Mutating a nanobody against ClpS

The surface this nanobody covers on ClpS, the ATP-dependent Clp protease adapter protein, consists of a largely polar loop and neighbouring helices rich in hydrophobic side chains. Every structure and binding effect here is a computer prediction, with nothing measured.

Target sequence: MTERKHDDTGVEEGTGLATKTRPATKKPSLYRVLLLNDDYTPMEFVVEVLARIFRKSPEDAARIMLHVHQNGVGMCGVYTYEVAETKVAQVMDAARRAQHPLQCTMEKE

Starting nanobody: QVQLQESGGGLVQAGGSLRLSCTTSGFISSSYAMSWFRQAPGEEREFVGEIFLFVGYIRYADSVKGRFTISRDNAKNTFYLQMNSLKTEDTAVYYCARRRSNLSSNPYVGLDPWGQGTQVTVSS

Structure prediction before any mutation:
Amino acid sequence: MTERKHDDTGVEEGTGLATKTRPATKKPSLYRVLLLNDDYTPMEFVVEVLARIFRKSPEDAARIMLHVHQNGVGMCGVYTYEVAETKVAQVMDAARRAQHPLQCTMEKE
Amino acid sequence: QVQLQESGGGLVQAGGSLRLSCTTSGFISSSYAMSWFRQAPGEEREFVGEIFLFVGYIRYADSVKGRFTISRDNAKNTFYLQMNSLKTEDTAVYYCARRRSNLSSNPYVGLDPWGQGTQVTVSS
């Protein structure tokens, strides 16, 4: 097995060896998690969801909620596919348990 | 049953100012917004502006931005509409209304109750 340059502070053109690949060179696709507005979901519920599920500060949760209110859609965070899927599922479950029509979706960034 | 009463209407010359008050008969919870509407003769009620009580966010119709300001006095259960730089087009009956504070940008849903209205007349 040919010697590989260990990645460090600089990225250098490596030798031609196949697979001491820099694992970090294959970046995972990222997904935006989005909230959509509707006529019935309370603002307080949206702020609570953003704080609890997306770990937003009170200020950031209010700002994102207001953005959804003003523009019809707002971005909650960016995650790998599986984490984004989990976040969407958590929001949808919370909304349905509280009997709110809030919709949450994801899209490739 | 919450009741709303507007006051402060009257006759004012164009370019002048007037402050309307909306006094509520009881506490309005943070799950609501308080909204101002107006109705000119022969027209439908038009959204003017509102304050969302949970976050303190205030928004205005484009026709009044920069001229009108909404504020509140919790100790007096009163909401205000400060109207500056009045135009003859601002002549209308002004209403306050309580609105369910929801995610929607549509100000025409969830309004209950309404006040009885106060006349504002702007003369040229």

Residues are numbered sequentially along each chain, without an antibody scheme. The binder's CDR3 runs along the target's loop, Asn37 to Pro42, while CDR2 lies against the helices and CDR1 reaches target Glu44. Each mutant is made from, and compared with, the best design so far, called the reference.

1. Weaker or stronger: the binder with Asn102Tyr + Leu103Met? Result: Much stronger, by prediction, and this becomes the reference. Tyr102 gives up a hydrogen bond to the backbone of target Asp39 but still rests against Tyr40. Met103 keeps leucine's packing with target Val46, Met65 and Val68 and extends it to Thr41, Met43 and His69. Its longer, flexible chain may fill this hydrophobic pocket better, though neither mutation can be credited alone.

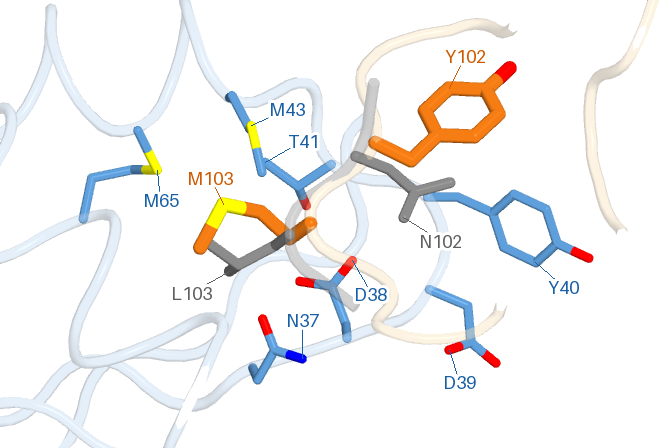
Asn102Tyr + Leu103Met, with old side chains gray, new ones orange, and target residues, including Tyr40, Met43 and Met65, blue. Only one of the repeated predictions is pictured each time, with dashes for its possible hydrogen bonds; the description keeps to bonds found in a majority of the models.

2. Would you expect Ser30Tyr + Tyr57Val to help this binder engage the target? Result: No, it should hinder engagement severely. Tyr30 loses serine's hydrogen bond to target Glu44 and finds no lasting partner. Val57 still touches target Leu66 but has no hydroxyl to offer Gln70. Binder Phe54 and Val55 also lose packing, and which loss matters is unclear.

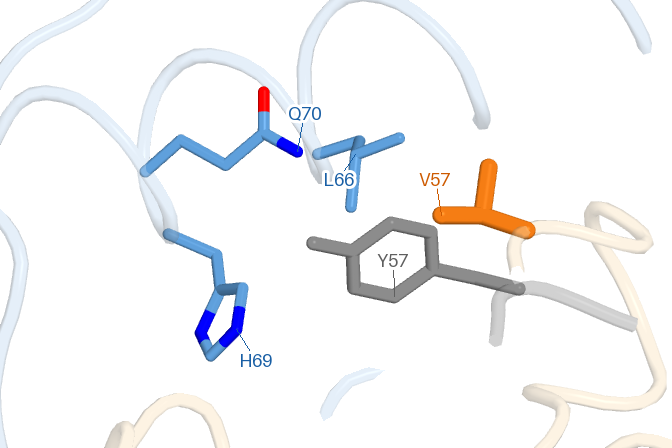
Tyr57Val beside target Leu66, His69 and Gln70.

3. Is Phe52Val + Ser101Phe beneficial, detrimental, or neutral? Result: Strongly detrimental, as modelled. In the reference, both binder residues meet target Met43, Phe52 through packing and Ser101 through a hydrogen bond between backbones. The mutant cannot be placed reliably on the target, so its contacts are unknown. A ring at 101 may crowd the closely paired backbones.

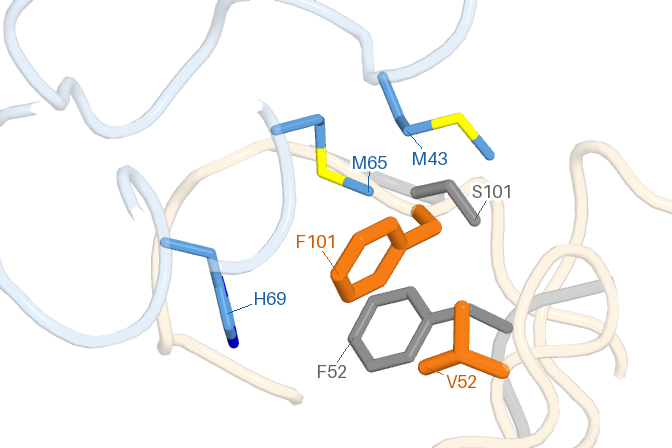
Phe52Val + Ser101Phe with target Met43, Met65 and His69.

4. Is the binder weaker or stronger with Ser101Lys + Ser104Ala? Result: Predicted to be far weaker. Binder Ser104 normally hydrogen-bonds to target Asp39 while its backbone pairs with Asp38. Alanine lacks that hydroxyl, and lysine brings a long, charged chain near target Met43. Either could be costly, but no trustworthy arrangement of the complex emerges to show how.

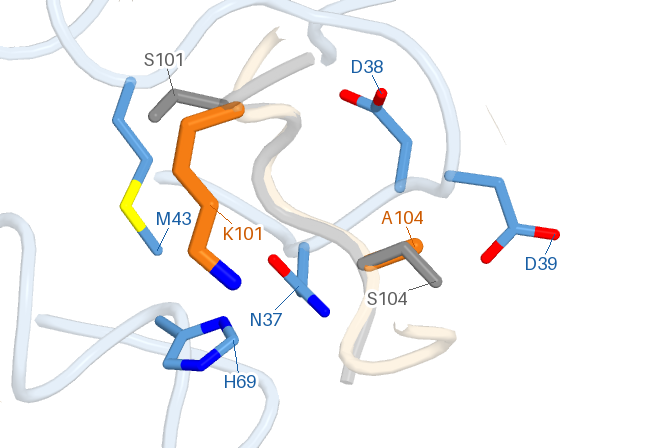
Ser101Lys + Ser104Ala with target Asp38, Asp39 and Met43.

5. Should Ser30Asn + Ser104Lys help the binder engage? Result: No, engagement should suffer greatly. Lysine might seem a natural partner for an acidic loop, yet Lys104 loses serine's hydrogen bond to target Asp39, though it still lies against that residue and pairs with the Asp38 backbone. Asn30 also loses the bond to target Glu44. Perhaps a well-placed hydroxyl suits this loop better than an opposite charge.

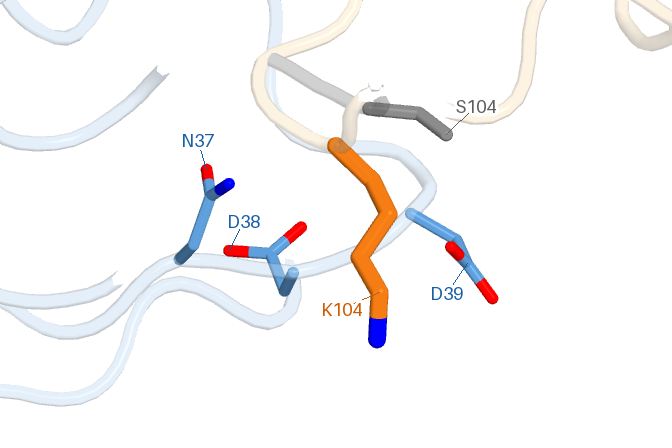
Ser104Lys beside target Asn37, Asp38 and Asp39.

6. Which label fits Phe52Asn + Tyr57Thr: beneficial, detrimental, or neutral? Result: About neutral in the prediction, so the reference stays. Asn52 only grazes target Met43, and Thr57 lets go of Leu66 and Gln70. Binder Phe54 picks up target Met43 and Met65, and binder Val55 moves from Met65 to Leu66, which may compensate. Binder Ser30 loses its bond to Glu44 too, suggesting that lost hydrogen bonds alone do not explain mutant 2.

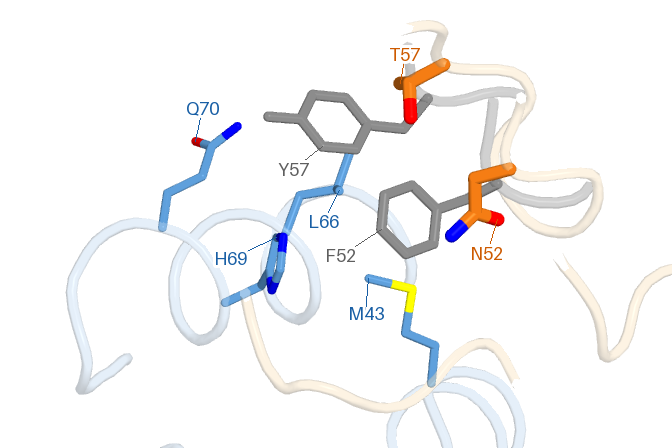
Phe52Asn + Tyr57Thr with target Met43, Leu66, His69 and Gln70.

7. Weaker or stronger: the binder with Val55Ile + Arg59Ala? Result: Stronger, as computed, and both mutations join the reference. Ile55, one carbon larger, lies against target Leu66, whereas valine met Met65. Arg59 only brushed target His69, and Ala59 makes no stable contact. Binder Ser101 and Val109 gain packing on target Met43 and Tyr40, respectively. Better hydrophobic fit or removal of a bulky charge could be responsible.

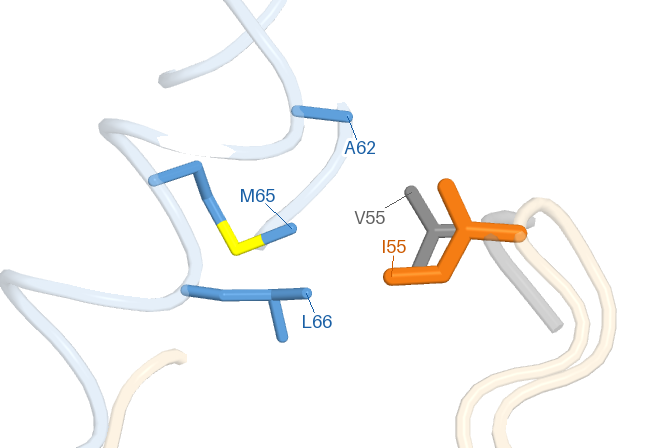
Val55Ile beside target Ala62, Met65 and Leu66.

8. Would you expect Ile55Leu + Ser104Lys to aid engagement? Result: No, it should be a major hindrance. The reference has Ile55 against target Leu66 and Ser104 bonded to target Asp39, but the mutant's placement is too uncertain to read. Lys104 has now fared badly with two different partners, which casts suspicion on it without isolating it.

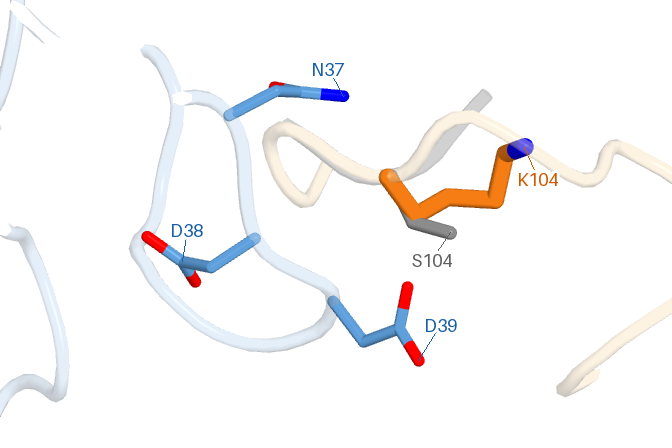
Ser104Lys with the target's loop residues Asn37, Asp38 and Asp39.

9. Beneficial, detrimental, or neutral: Tyr57His + Met103Val? Result: Detrimental, by prediction. His57 stays on target Leu66 but loses the hydrogen bond to Gln70. Val103 keeps its backbone bonds to target Thr41 and His69 and much of the pocket, yet no longer packs against Thr41 or Met43. A short, branched side chain probably fills the space less completely.

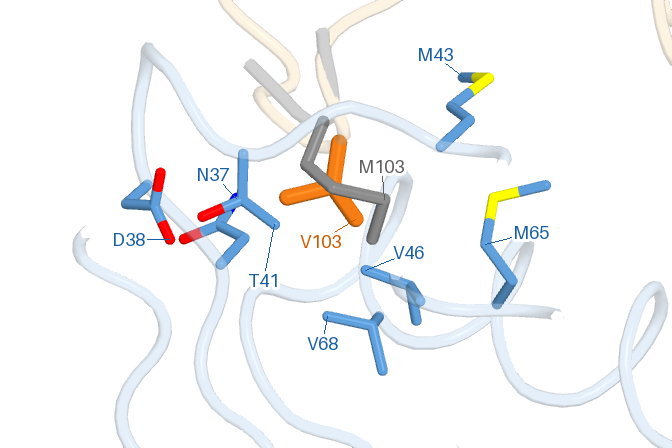
Met103Val among target Thr41, Met43, Val46, Met65 and Val68.

10. Does Phe52Ile + Tyr102His make binding weaker or stronger? Result: Much weaker, as modelled. Ile52 preserves the contact with target Met43. His102 still meets target Tyr40 but trades Asp39 for Thr41, and binder Val109 parts from Tyr40. The smaller ring may cover this loop less well, although such modest shifts hardly explain so large a drop.

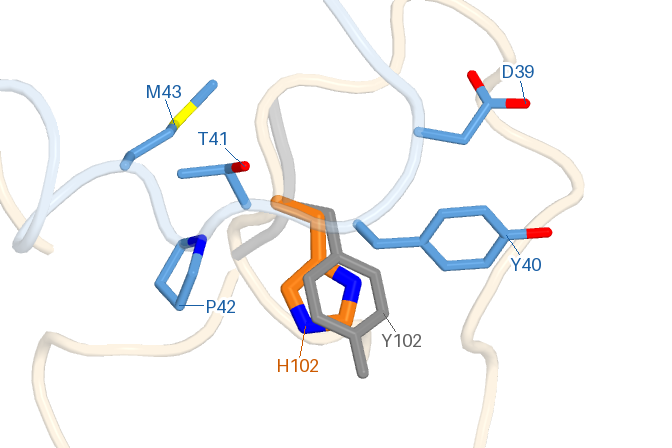
Tyr102His beside target Asp39, Tyr40 and Thr41.

11. Is Ile55Tyr + Met103Ser likely to help the binder engage? Result: No, it should hinder it badly. Ser103 gains a hydrogen bond to the backbone of target Asp38 but abandons most of methionine's packing, including Val46 and Val68. Tyr55 leaves target Leu66 for Met43, Val47 and Ala62, and the binder shifts position. One new polar bond seems poor payment for an underfilled hydrophobic pocket, and the larger ring may add to the trouble.

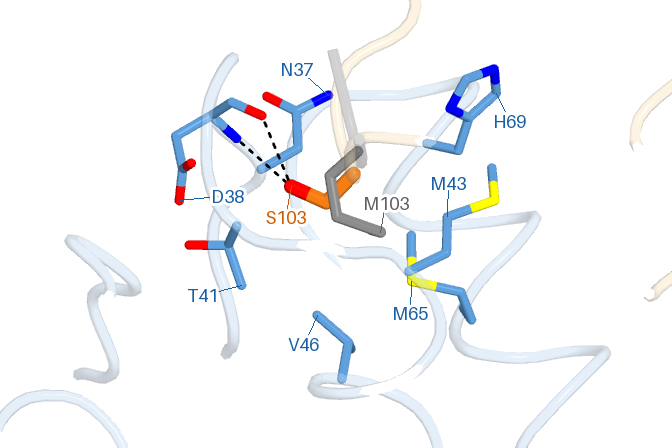
Met103Ser among target Asn37, Asp38, Val46 and Met65.

12. How would you label Met103Tyr + Ser104Arg: beneficial, detrimental, or neutral? Result: Predicted to be highly detrimental. Both the methionine in the pocket and the serine bonded to target Asp39 give way to bulkier residues, and no dependable bound structure results. A rigid ring may not fit where methionine can bend, and arginine may be too long to stand in for serine.

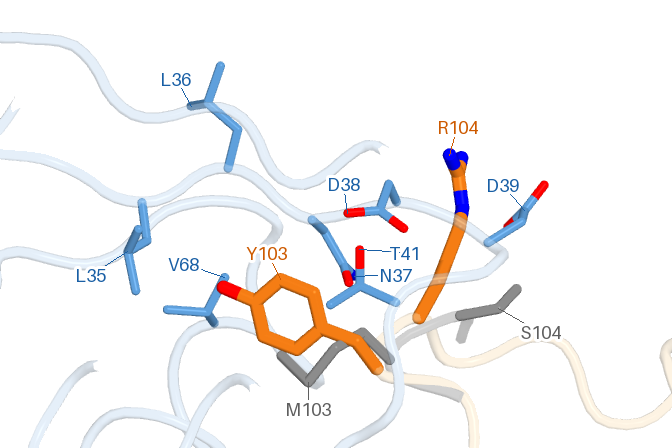
Met103Tyr + Ser104Arg with target Asn37, Asp39, Thr41 and Val68.

13. Weaker or stronger: the binder with Tyr102Asn + Met103Leu? Result: Far weaker in the calculation. This restores the starting CDR3. Asn102 regains its bond to the backbone of target Asp39, while Leu103 surrenders packing against target Thr41, Met43 and His69. The reversal supports the value of Tyr102 and Met103 as a pair, still without separating them.

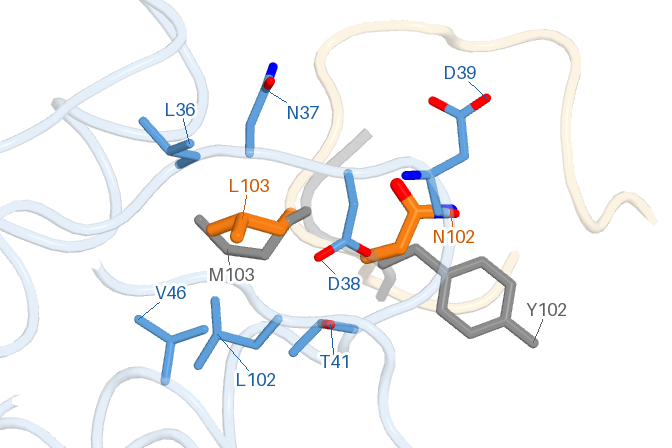
Tyr102Asn + Met103Leu with target Asn37, Asp39, Thr41 and Val46.

14. Would you expect Ser30Asp + Phe52Leu to improve engagement? Result: No, it should impair it sharply. Asp30 loses the hydrogen bond to target Glu44, and the two negative charges may repel. Leu52 keeps target Met43 and adds His69, while binder Met103 stops packing against those same residues, so the disturbance may reach the pocket.

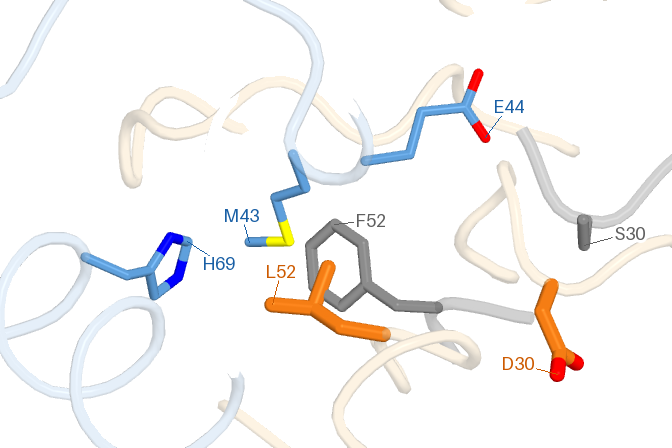
Ser30Asp + Phe52Leu with target Met43, Glu44 and His69.

15. Is Ser31Tyr + Ser101Thr beneficial, detrimental, or neutral? Result: Very detrimental, as computed. Tyr31 leans on target Glu44, which Ser31 scarcely reached, and Thr101 keeps serine's contacts with target Met43. Around them, binder Ser30, Tyr102 and Val109 lose target Glu44, Asp39 and Tyr40, respectively, although Tyr102 gains Pro42. The added bulk may unsettle neighbouring residues.

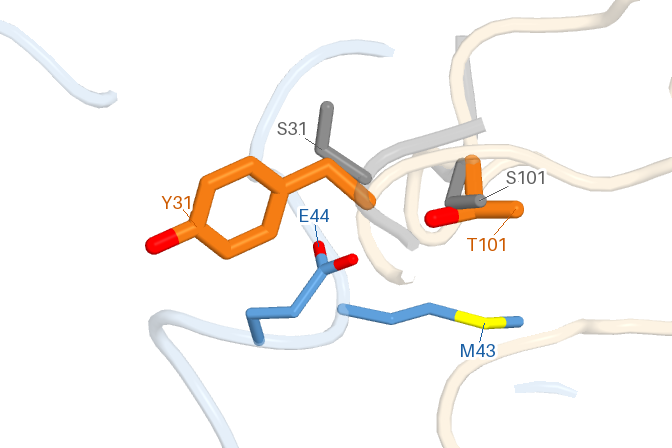
Ser31Tyr + Ser101Thr beside target Met43 and Glu44.

16. Is binding weaker or stronger with Ser101Leu + Ser104Tyr? Result: Expected to be much weaker. Leu101 loses the backbone bond to target Met43 and only skims the surface. Tyr104 still pairs with the backbone of target Asp38 and gains a backbone bond to Asn37, but forfeits the bond to Asp39. Binder Met103 also loses Met43, suggesting that larger neighbours disturb its seating.

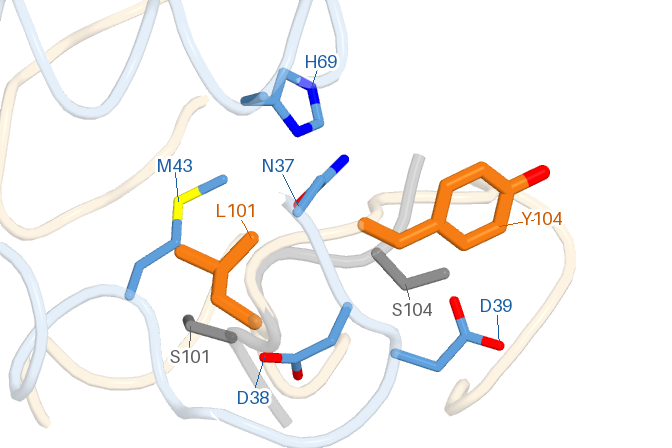
Ser101Leu + Ser104Tyr with target Asn37, Asp38, Asp39 and Met43.

The best design is mutant 7, carrying Val55Ile + Arg59Ala + Asn102Tyr + Leu103Met. It is predicted to bind far better than the starting nanobody, with moderate confidence in its modelled interface.

Final sequence: QVQLQESGGGLVQAGGSLRLSCTTSGFISSSYAMSWFRQAPGEEREFVGEIFLFIGYIAYADSVKGRFTISRDNAKNTFYLQMNSLKTEDTAVYYCARRRSYMSSNPYVGLDPWGQGTQVTVSS

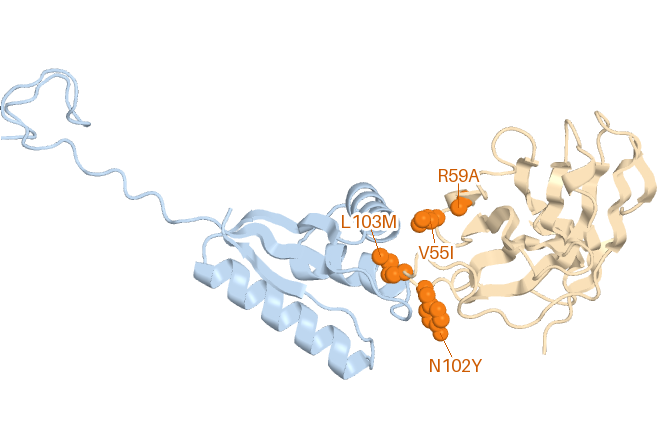
The final complex, with the target pale blue, the binder pale orange, and side chains that differ from the start as orange spheres.

What, then, does ClpS want from a binder? The predictions favor a CDR3 whose backbone hydrogen-bonds to target Asp38, Thr41 and Met43, with a long, flexible hydrophobic residue, Met103, in the pocket lined by target Val46, Met65 and Val68. They favor an aromatic Tyr102 against target Tyr40 and small serines at binder positions 101 and 104, the latter bonding to target Asp39.

On the helices, they favor hydrophobic cover, with binder Phe54 on target Val47 and binder Ile55, introduced together with Ala59, on target Leu66. Binder Ser30, Phe52 and Tyr57 add contacts that one mutant sheds at no clear predicted cost, although every other mutant changing those positions fares worse. The predictions discourage enlarging binder positions 101 and 104, or replacing Met103 with a shorter or aromatic side chain. Because every mutation comes paired with another, each single-position preference remains an inference.